Antibody substitutions against Drosophila Pdzd8

The target is PDZ domain-containing protein 8 (Pdzd8) of Drosophila melanogaster, possibly a single domain of it: HQESLRRASALVSLNFVMQFLFHEFKNSNRVRKWFYRKLSIELDELISKTTTGKLLDKLTIKELELGDQFPDVKSLSVHNVELDKDEQRIENLDLLLDINYVGNFTTSIDADMVLGKKGSITLRVKQLSGMARLQFTRKPYTHWSISFLGDPELILDIESKYQGRQMQSNITNLISNQIRKAVRRKHTLPNYKLRYKP

The starting antibody Fv, with heavy (HC) and light (LC) chains each numbered sequentially: VH: QVQLVQSGAEVKKPGASVKVSCKASGGTFSNYAIHWVRQAPGQGLEWIGYIIPFFGLTNYNQKFKNRVTMTRDTSTSTAYMELSRLRSEDTAVYYCARGSYTSSGWEYFDYWGQGTTLTVSS VL: DIQMTQSPSSLSASVGDRVTITCKASQSVSYSGTSYMNWYQQKPGKAPKLLIYAASSLQSGVPSRFSGSGSGTDFTLTISPVQAEDFATYYCQQSYSDPYTFGAGTKLELK

Modelled complex:
Amino acid sequence: HQESLRRASALVSLNFVMQFLFHEFKNSNRVRKWFYRKLSIELDELISKTTTGKLLDKLTIKELELGDQFPDVKSLSVHNVELDKDEQRIENLDLLLDINYVGNFTTSIDADMVLGKKGSITLRVKQLSGMARLQFTRKPYTHWSISFLGDPELILDIESKYQGRQMQSNITNLISNQIRKAVRRKHTLPNYKLRYKP
Amino acid sequence: QVQLVQSGAEVKKPGASVKVSCKASGGTFSNYAIHWVRQAPGQGLEWIGYIIPFFGLTNYNQKFKNRVTMTRDTSTSTAYMELSRLRSEDTAVYYCARGSYTSSGWEYFDYWGQGTTLTVSS
Amino acid sequence: DIQMTQSPSSLSASVGDRVTITCKASQSVSYSGTSYMNWYQQKPGKAPKLLIYAASSLQSGVPSRFSGSGSGTDFTLTISPVQAEDFATYYCQQSYSDPYTFGAGTKLELK
């Protein structure tokens, strides 16, 4: 009972620190360039690696706003730790986080399509919640990865235009569904091993 | 009100190709996905894929990815599905269906064509 | 792929009966309280007709004697009371994950 109160206090402190750091650095050029670069890589992969991307000449990020809140961490636990035998360095680290995000991350993307057609999408993330796995590993190379253990709760506000006119709700709904499916495929197991050990 | 009218029955030999049409009337064509679903004799329903006429975007069931091509002609409100390298197992009724979506991302098929019977026999 | 298992494969009923058809998905087809499960009716020689979408929402023009329920992996379609025009085959269908898949169907026959 006392221990659960101490853990709750530690999480409040962690979330306060993370929110403080977020607000101090969200407008820095380095942080904004980092997010811009990551989103640009994802958009370039969409064009180069999908049949759908063959209909797109160019995607341009017109707006990238990180929002007004950092994700709230409702729980954090260490799932797995592996050490290098000789050097006592962390070789693998698995963290489980229960997160709730309501920070209104916003991006606007313009699409130049084949035959000179133009489109745009403005996407706002109103909620992203779920249990996530944050993994550090040195094999095959040093990197971090993040994935959701199940389908996250994802609420999006989407506006879309084609040739300067707002698209009808049917197309906007289809785009929203495709984004939810992409999140499930790219950022939700089973593409990461731990989800499927029945 | 909304109607999907498909092309007539086809008889083909193994190895040939077939192209089925689906003409929409009585509603908006370009804003709805057109799905294709088949039903072998005495069997259930199998989803083949869809095209979004507004963008010309397609998404195919991996089972058919190398053999199916979906196209559309927005000026005539017509979607097409072409299936190549036909086999006897492709004998089925092929339906087109309009996909509708809600703001929550639901997909359901609210209007269906009458079906096109394809027979593949040597 | 998500496997959809319907039961029974067929059943006999009289006009006025209450019938229940079940559909079980091999994995959850629900997300954020929303179930991506649809039900269709198909009569011989005809295209399927949408009855229920989102597990429980009745399509326009479908009589209120049809109802759907369930979430996660387990879903039911209920017809009460059965009418003469309801003798047909019924299919469940998930739109949660590609490829979209249908159950094998349940044939409702006049006893």
């Amino acid at each position: 009972h006392q221990e659960s109160l101490r853990r709750a206090s530690a999480l409040v402190s962690l979330n306060f620190v993370m929110q403080f750091l977020f607000h101090e650095f969200k407008n820095s050029n380095r942080v904004r360039k980092w997010f811009y670069r990551k989103l640009s890589i994802e958009l370039d992969e969409l064009i180069s690696k999908t049949t759908t991307g063959k209909l797109l000449d160019k995607l341009t990020i017109k707006e990238l706003e990180l929002g007004d809140q950092f994700p709230d961490v409702k729980s954090l636990s260490v799932h797995n730790v592996e050490l290098d035998k000789d050097e006592q360095r962390i070789e693998n680290l698995d963290l489980l986080l229960d997160i709730n995000y309501v920070g209104n991350f916003t991006t606007s993307i313009d699409a130049d399509m084949v035959l000179g057609k133009k489109g745009s999408i403005t996407l706002r993330v109103k909620q992203l919640s779920g249990m996530a796995r944050l993994q550090f590993t040195r094999k095959p190379y040093t990197h971090w990865s993040i994935s959701f253990l199940g389908d996250p709760e994802l609420i999006l506000d989407i506006e879309s235009k084609y040739q300067g006119r707002q698209m009808q709700s049917n197309i906007t709904n289809l785009i929203s569904n495709q984004i939810r499916k992409a999140v499930r495929r790219k950022h939700t197991l089973p593409n990461y091993k731990l989800r499927y050990k029945p | 009100q909304v109607q999907l009218v498909q092309s007539g029955a086809e008889v083909k030999k193994p190895g040939a190709s077939v192209k089925v049409s689906c003409k929409a009337s009585g509603g908006t064509f370009s804003n709805y996905a057109i799905h294709w679903v088949r039903q072998a004799p005495g069997q259930g329903l199998e989803w083949i894929g869809y095209i979004i006429p507004f963008f010309g975007l397609t998404n195919y069931n991996q089972k058919f990815k190398n053999r199916v091509t979906m196209t559309r002609d927005t000026s005539t409100s017509t979607a097409y599905m072409e299936l190549s390298r036909l086999r006897s197992e492709d004998t089925a009724v092929y339906y087109c269906a309009r996909g509708s979506y809600t703001s929550s991302g639901w997909e359901y098929f609210d209007y269906w064509g009458q079906g096109t019977t394809l027979t593949v026999s040597s | 792929d998500i496997q959809m298992t319907q039961s029974p494969s067929s059943l006999s009923a009289s006009v006025g009966d209450r019938v229940t058809i079940t559909c079980k998905a091999s994995q959850s087809v629900s997300y954020s309280g929303t179930s991506y499960m649809n039900w269709y009716q198909q009569k011989p020689g005809k295209a399927p007709k949408l009855l229920i979408y989102a597990a429980s929402s009745l399509q326009s023009g479908v009589p209120s004697r049809f109802s759907g329920s369930g979430s996660g992996t387990d879903f039911t379609l209920t017809i009460s009371p059965v009418q003469a025009e309801d003798f047909a085959t019924y299919y469940c269908q998930q739109s949660y994950s590609d490829p979209y898949t249908f159950g094998a169907g349940t044939k409702l026959e006049l006893k």

All structures here are predicted, and every binding outcome is computed from them rather than measured.

1. What happens when HC N31Q lengthens an amide in CDR-H1 and HC S103F adds a ring to CDR-H3? The variant ranks as poorly as the start, which remains the running best. Neither design can be placed reliably on the target, so there are no contacts to compare.

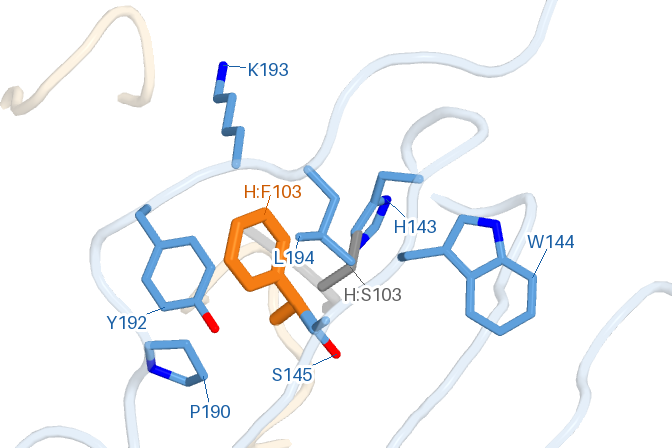
HC S103F is shown with the old binder laid onto the new pose, the old side chain gray, the new one orange and target residues including H143, W144 and Y192 blue. Only one of the repeated predictions is pictured each time, with dashes for its possible hydrogen bonds; the description keeps to bonds found in a majority of the models.

2. How do HC L57I and HC T58A, neighbors in CDR-H2, fare together? Predicted binding stays just as poor. Reshaping one hydrophobic side chain and removing a hydroxyl next door leaves the antibody's placement uncertain.

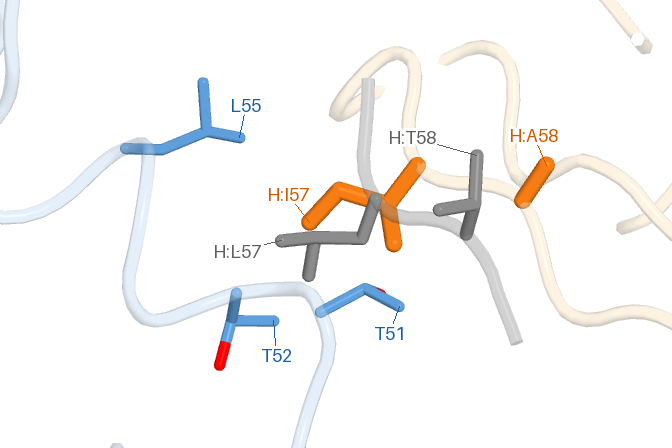
HC L57I and HC T58A are shown with target T51, T52 and L55.

3. What if HC L57I is paired with LC S32E in CDR-L1? This ranks no higher than the start. The added negative charge brings no dependable binding mode, and neither substitution is kept.

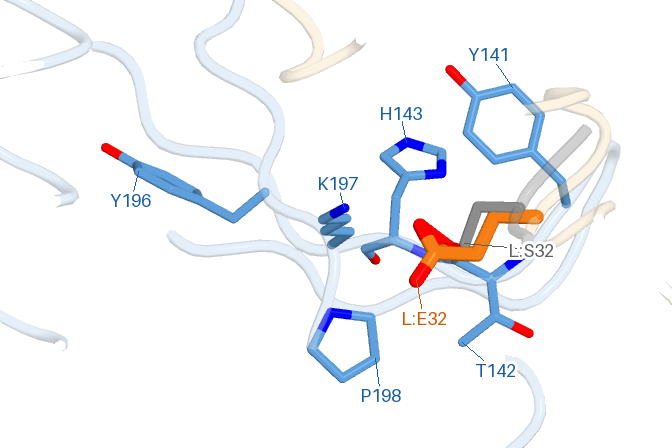
LC S32E appears near target Y141, H143 and K197, with the old binder laid onto the new pose.

4. What comes of two aromatic substitutions, HC F55W in CDR-H2 and LC Y31F in CDR-L1? The calculation rates the pair as poorly as the start. With one ring enlarged and the other stripped of its hydroxyl, the interface is still too uncertain to interpret.

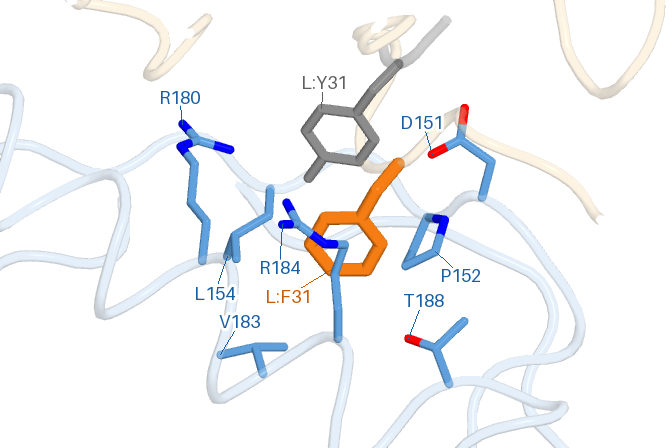
LC Y31F is shown among target P152, L154, R180 and R184.

5. How does the design respond to HC N31S, HC G99A, LC Y31F and LC S97D? It ranks far higher and becomes the running best, carrying all four forward. A defined interface now emerges. HC S31 hydrogen-bonds to target Q168, lies against I171 and makes a backbone hydrogen bond with N170, which HC A99 in CDR-H3 only grazes. LC F31 nestles among target P152, L154, R180, V183 and R184, where nonpolar side chains and arginine stems suit a phenyl ring. In CDR-L3, LC D97 forms a salt bridge with target R185. No single substitution can take the credit, and LC Y31F was not enough alongside HC F55W.

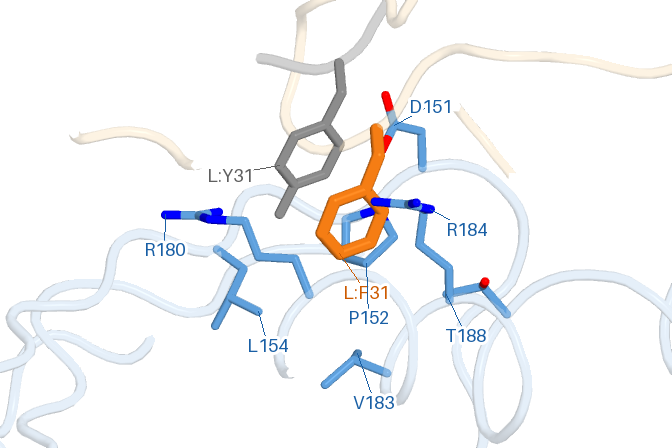
LC Y31F is shown with target D151, P152, L154, V183 and R184.

6. What follows from HC F54I and HC F55W in CDR-H2, together with the reversal LC F31Y? Predicted binding is about the same, and the running best stands. HC I54 keeps the contact with target Y162, while HC W55 trades target M113 for Y162, I171 and I175. LC Y31 still meets target P152, R180 and R184 but loses L154 and V183. Gains may offset losses, and phenylalanine seems not to be essential at LC position 31.

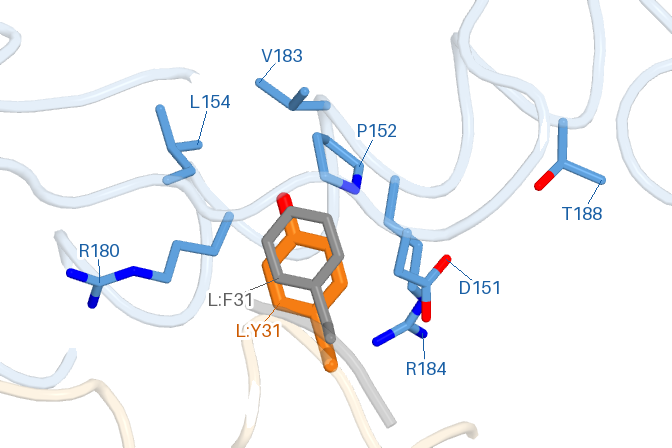
LC F31Y is shown with target P152, L154, R180, V183 and R184.

7. Do HC T58P and the CDR-L1 substitution LC T34D shift the ranking? Hardly at all, and neither is kept. Proline, which lacks a backbone NH, loses the backbone hydrogen bond between HC T58 and target T51. LC D34 gains a salt bridge with target R180 where threonine had no lasting contact. The two effects may cancel, or both may be small.

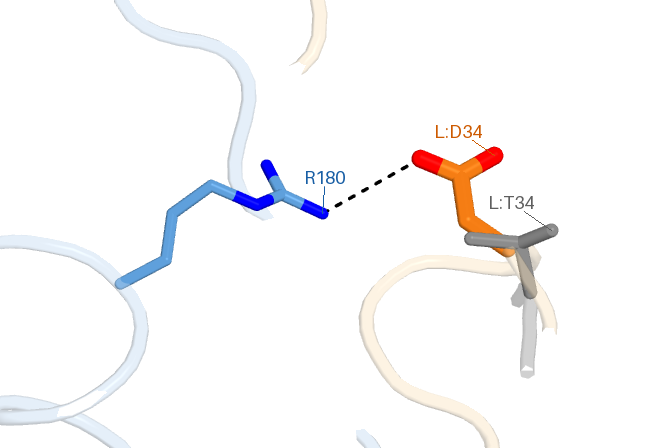
LC T34D is shown beside target R180.

8. What is the effect of HC F54V combined with HC G105N in CDR-H3? The pair is predicted to impair binding severely and is dropped. In the running best, HC F54 rests on target Y162 and HC G105 makes a backbone hydrogen bond with target N177. The variant has no reliable placement at all. Valine may be too short, or the loop may need glycine's flexibility, but this trial cannot separate the two.

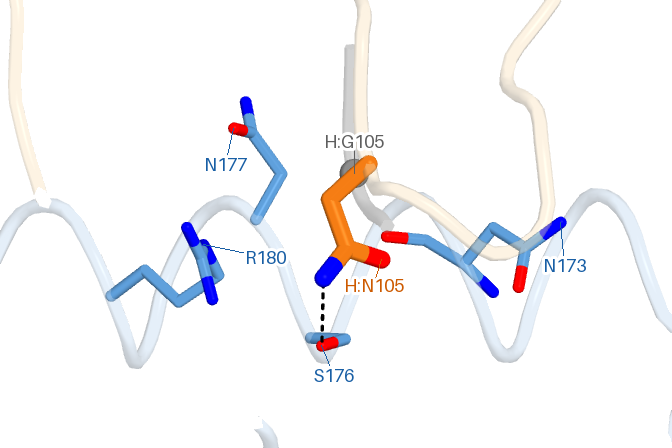
HC G105N is shown with target N173, S176, N177 and R180.

9. Where do HC F55W, HC L57Y and the framework substitution HC K65E leave the design? It ranks about level with the running best, which is retained. HC W55 keeps target M113 and exchanges M167 for L55, I171 and I175. HC Y57 meets target K49 and T50 in place of leucine's T51, T52 and L55, and HC E65 merely brushes target T51. This surface appears to accept several arrangements of bulky side chains.

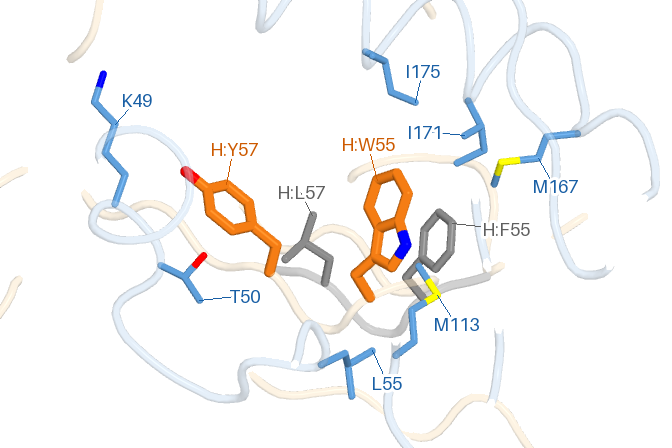
HC F55W and HC L57Y are shown with target K49, T50, L55, M113, I171 and I175.

10. What does LC S30R in CDR-L1 do on its own? It is predicted to improve binding and joins the running best. Serine scarcely reaches target D151, whereas the long, positive arginine lies against it and forms a salt bridge. That charge pairing is the likeliest reason, although HC F54 also picks up target M167.

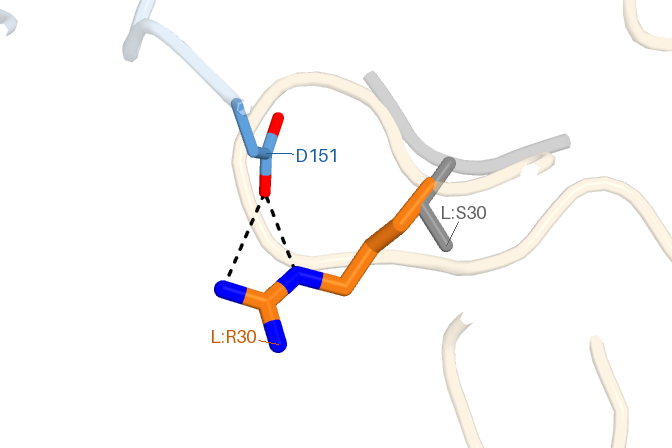
LC S30R is shown beside target D151.

11. How does HC G105H alone compare? It gives a poorer predicted binder, so glycine stays. The backbone hydrogen bond with target N177 survives, but other contacts shift. Despite some gains, hydrogen bonds from HC S31 to target Q168 and from HC Y101 to target N170 disappear. Together with trial 8, this suggests that a sizable side chain here disturbs how the loop sits.

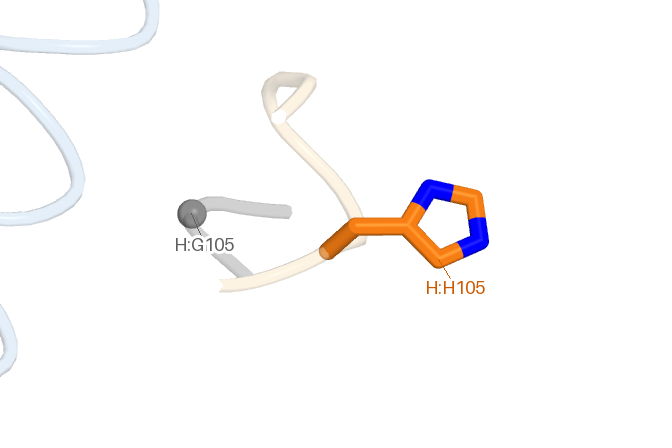
HC G105H is shown with the old binder laid onto the new pose and no target residue close enough to draw.

12. What about LC T34D by itself? The predicted effect is roughly neutral, and threonine is kept. This time aspartate only skims target R180, and LC F31 loses its backbone hydrogen bond with target D151. The salt bridge of trial 7 does not recur, so a nearby opposite charge seems no guarantee of a useful pairing.

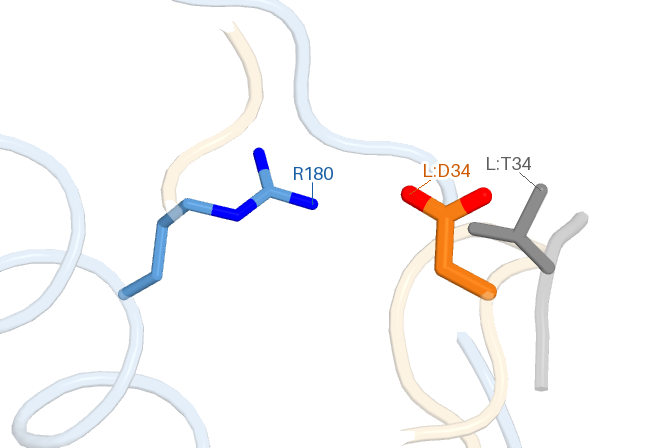
LC T34D is shown with target R180.

13. How are HC T102D and HC W106Y, both in CDR-H3, received? They are favored by the calculation and enter the running best. The contacts at these positions do not explain why: HC D102 keeps threonine's backbone hydrogen bond with target N173, and neither ring at HC position 106 touches the target consistently. Elsewhere, HC F55 gains target I175 and LC S32 hydrogen-bonds to target R180, while HC S104 and LC F31 lose backbone hydrogen bonds. The benefit may be indirect and cannot be assigned to either substitution.

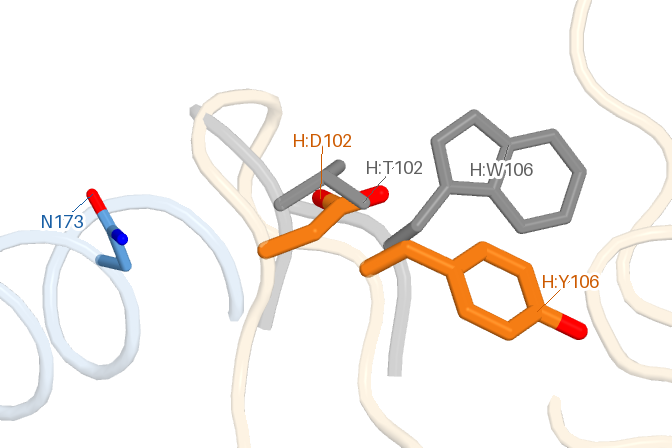
HC T102D and HC W106Y are shown with target N173.

14. What happens when LC Y96D swaps a ring for an acid in CDR-L3? The design ranks lower, and tyrosine stays. Both residues make a backbone hydrogen bond with target R184, but aspartate replaces tyrosine's packing against that arginine with a salt bridge. The ring's broad contact may be worth more than the charge pair, though contacts also shift elsewhere, including a lost hydrogen bond between LC Q27 and target N191.

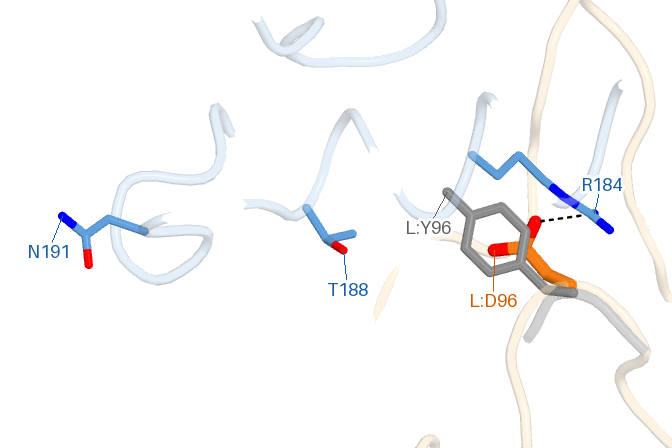
LC Y96D is shown with target R184, T188 and N191.

The overall best is the design from trial 13, carrying HC N31S, G99A, T102D and W106Y with LC S30R, Y31F and S97D. It ranks far higher than the start, and its predicted interface is moderately confident.

Its sequence is: VH: QVQLVQSGAEVKKPGASVKVSCKASGGTFSSYAIHWVRQAPGQGLEWIGYIIPFFGLTNYNQKFKNRVTMTRDTSTSTAYMELSRLRSEDTAVYYCARASYDSSGYEYFDYWGQGTTLTVSS VL: DIQMTQSPSSLSASVGDRVTITCKASQSVRFSGTSYMNWYQQKPGKAPKLLIYAASSLQSGVPSRFSGSGSGTDFTLTISPVQAEDFATYYCQQSYDDPYTFGAGTKLELK

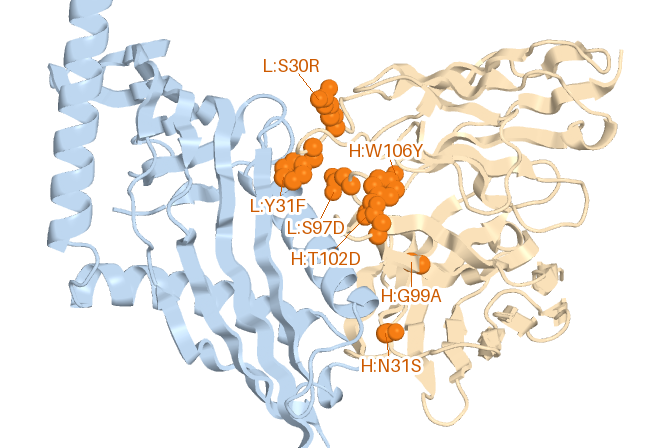
The whole final complex is shown with the target pale blue, the binder pale orange and side chains that differ from the start as orange spheres.

On the light chain, the predictions favor complementary charges: LC R30 for target D151, LC D97 for target R185 and LC D98 for target K181, though only the first is tested alone. They also favor aromatic rings at LC positions 31 and 96, both against target R184.

On the heavy chain, they favor bulky hydrophobic residues at HC positions 54 and 55, facing target Y162, M167, I171 and I175. The best model also sets the small, polar HC S31 beside target Q168, lays HC Y101 along target N173, L174 and N177, and includes HC D102 and Y106 as a pair.

The calculations argue against replacing HC G105 with a sizable residue or trading the ring of LC Y96 for an acid, and they show no clear reward for an acid at LC position 34.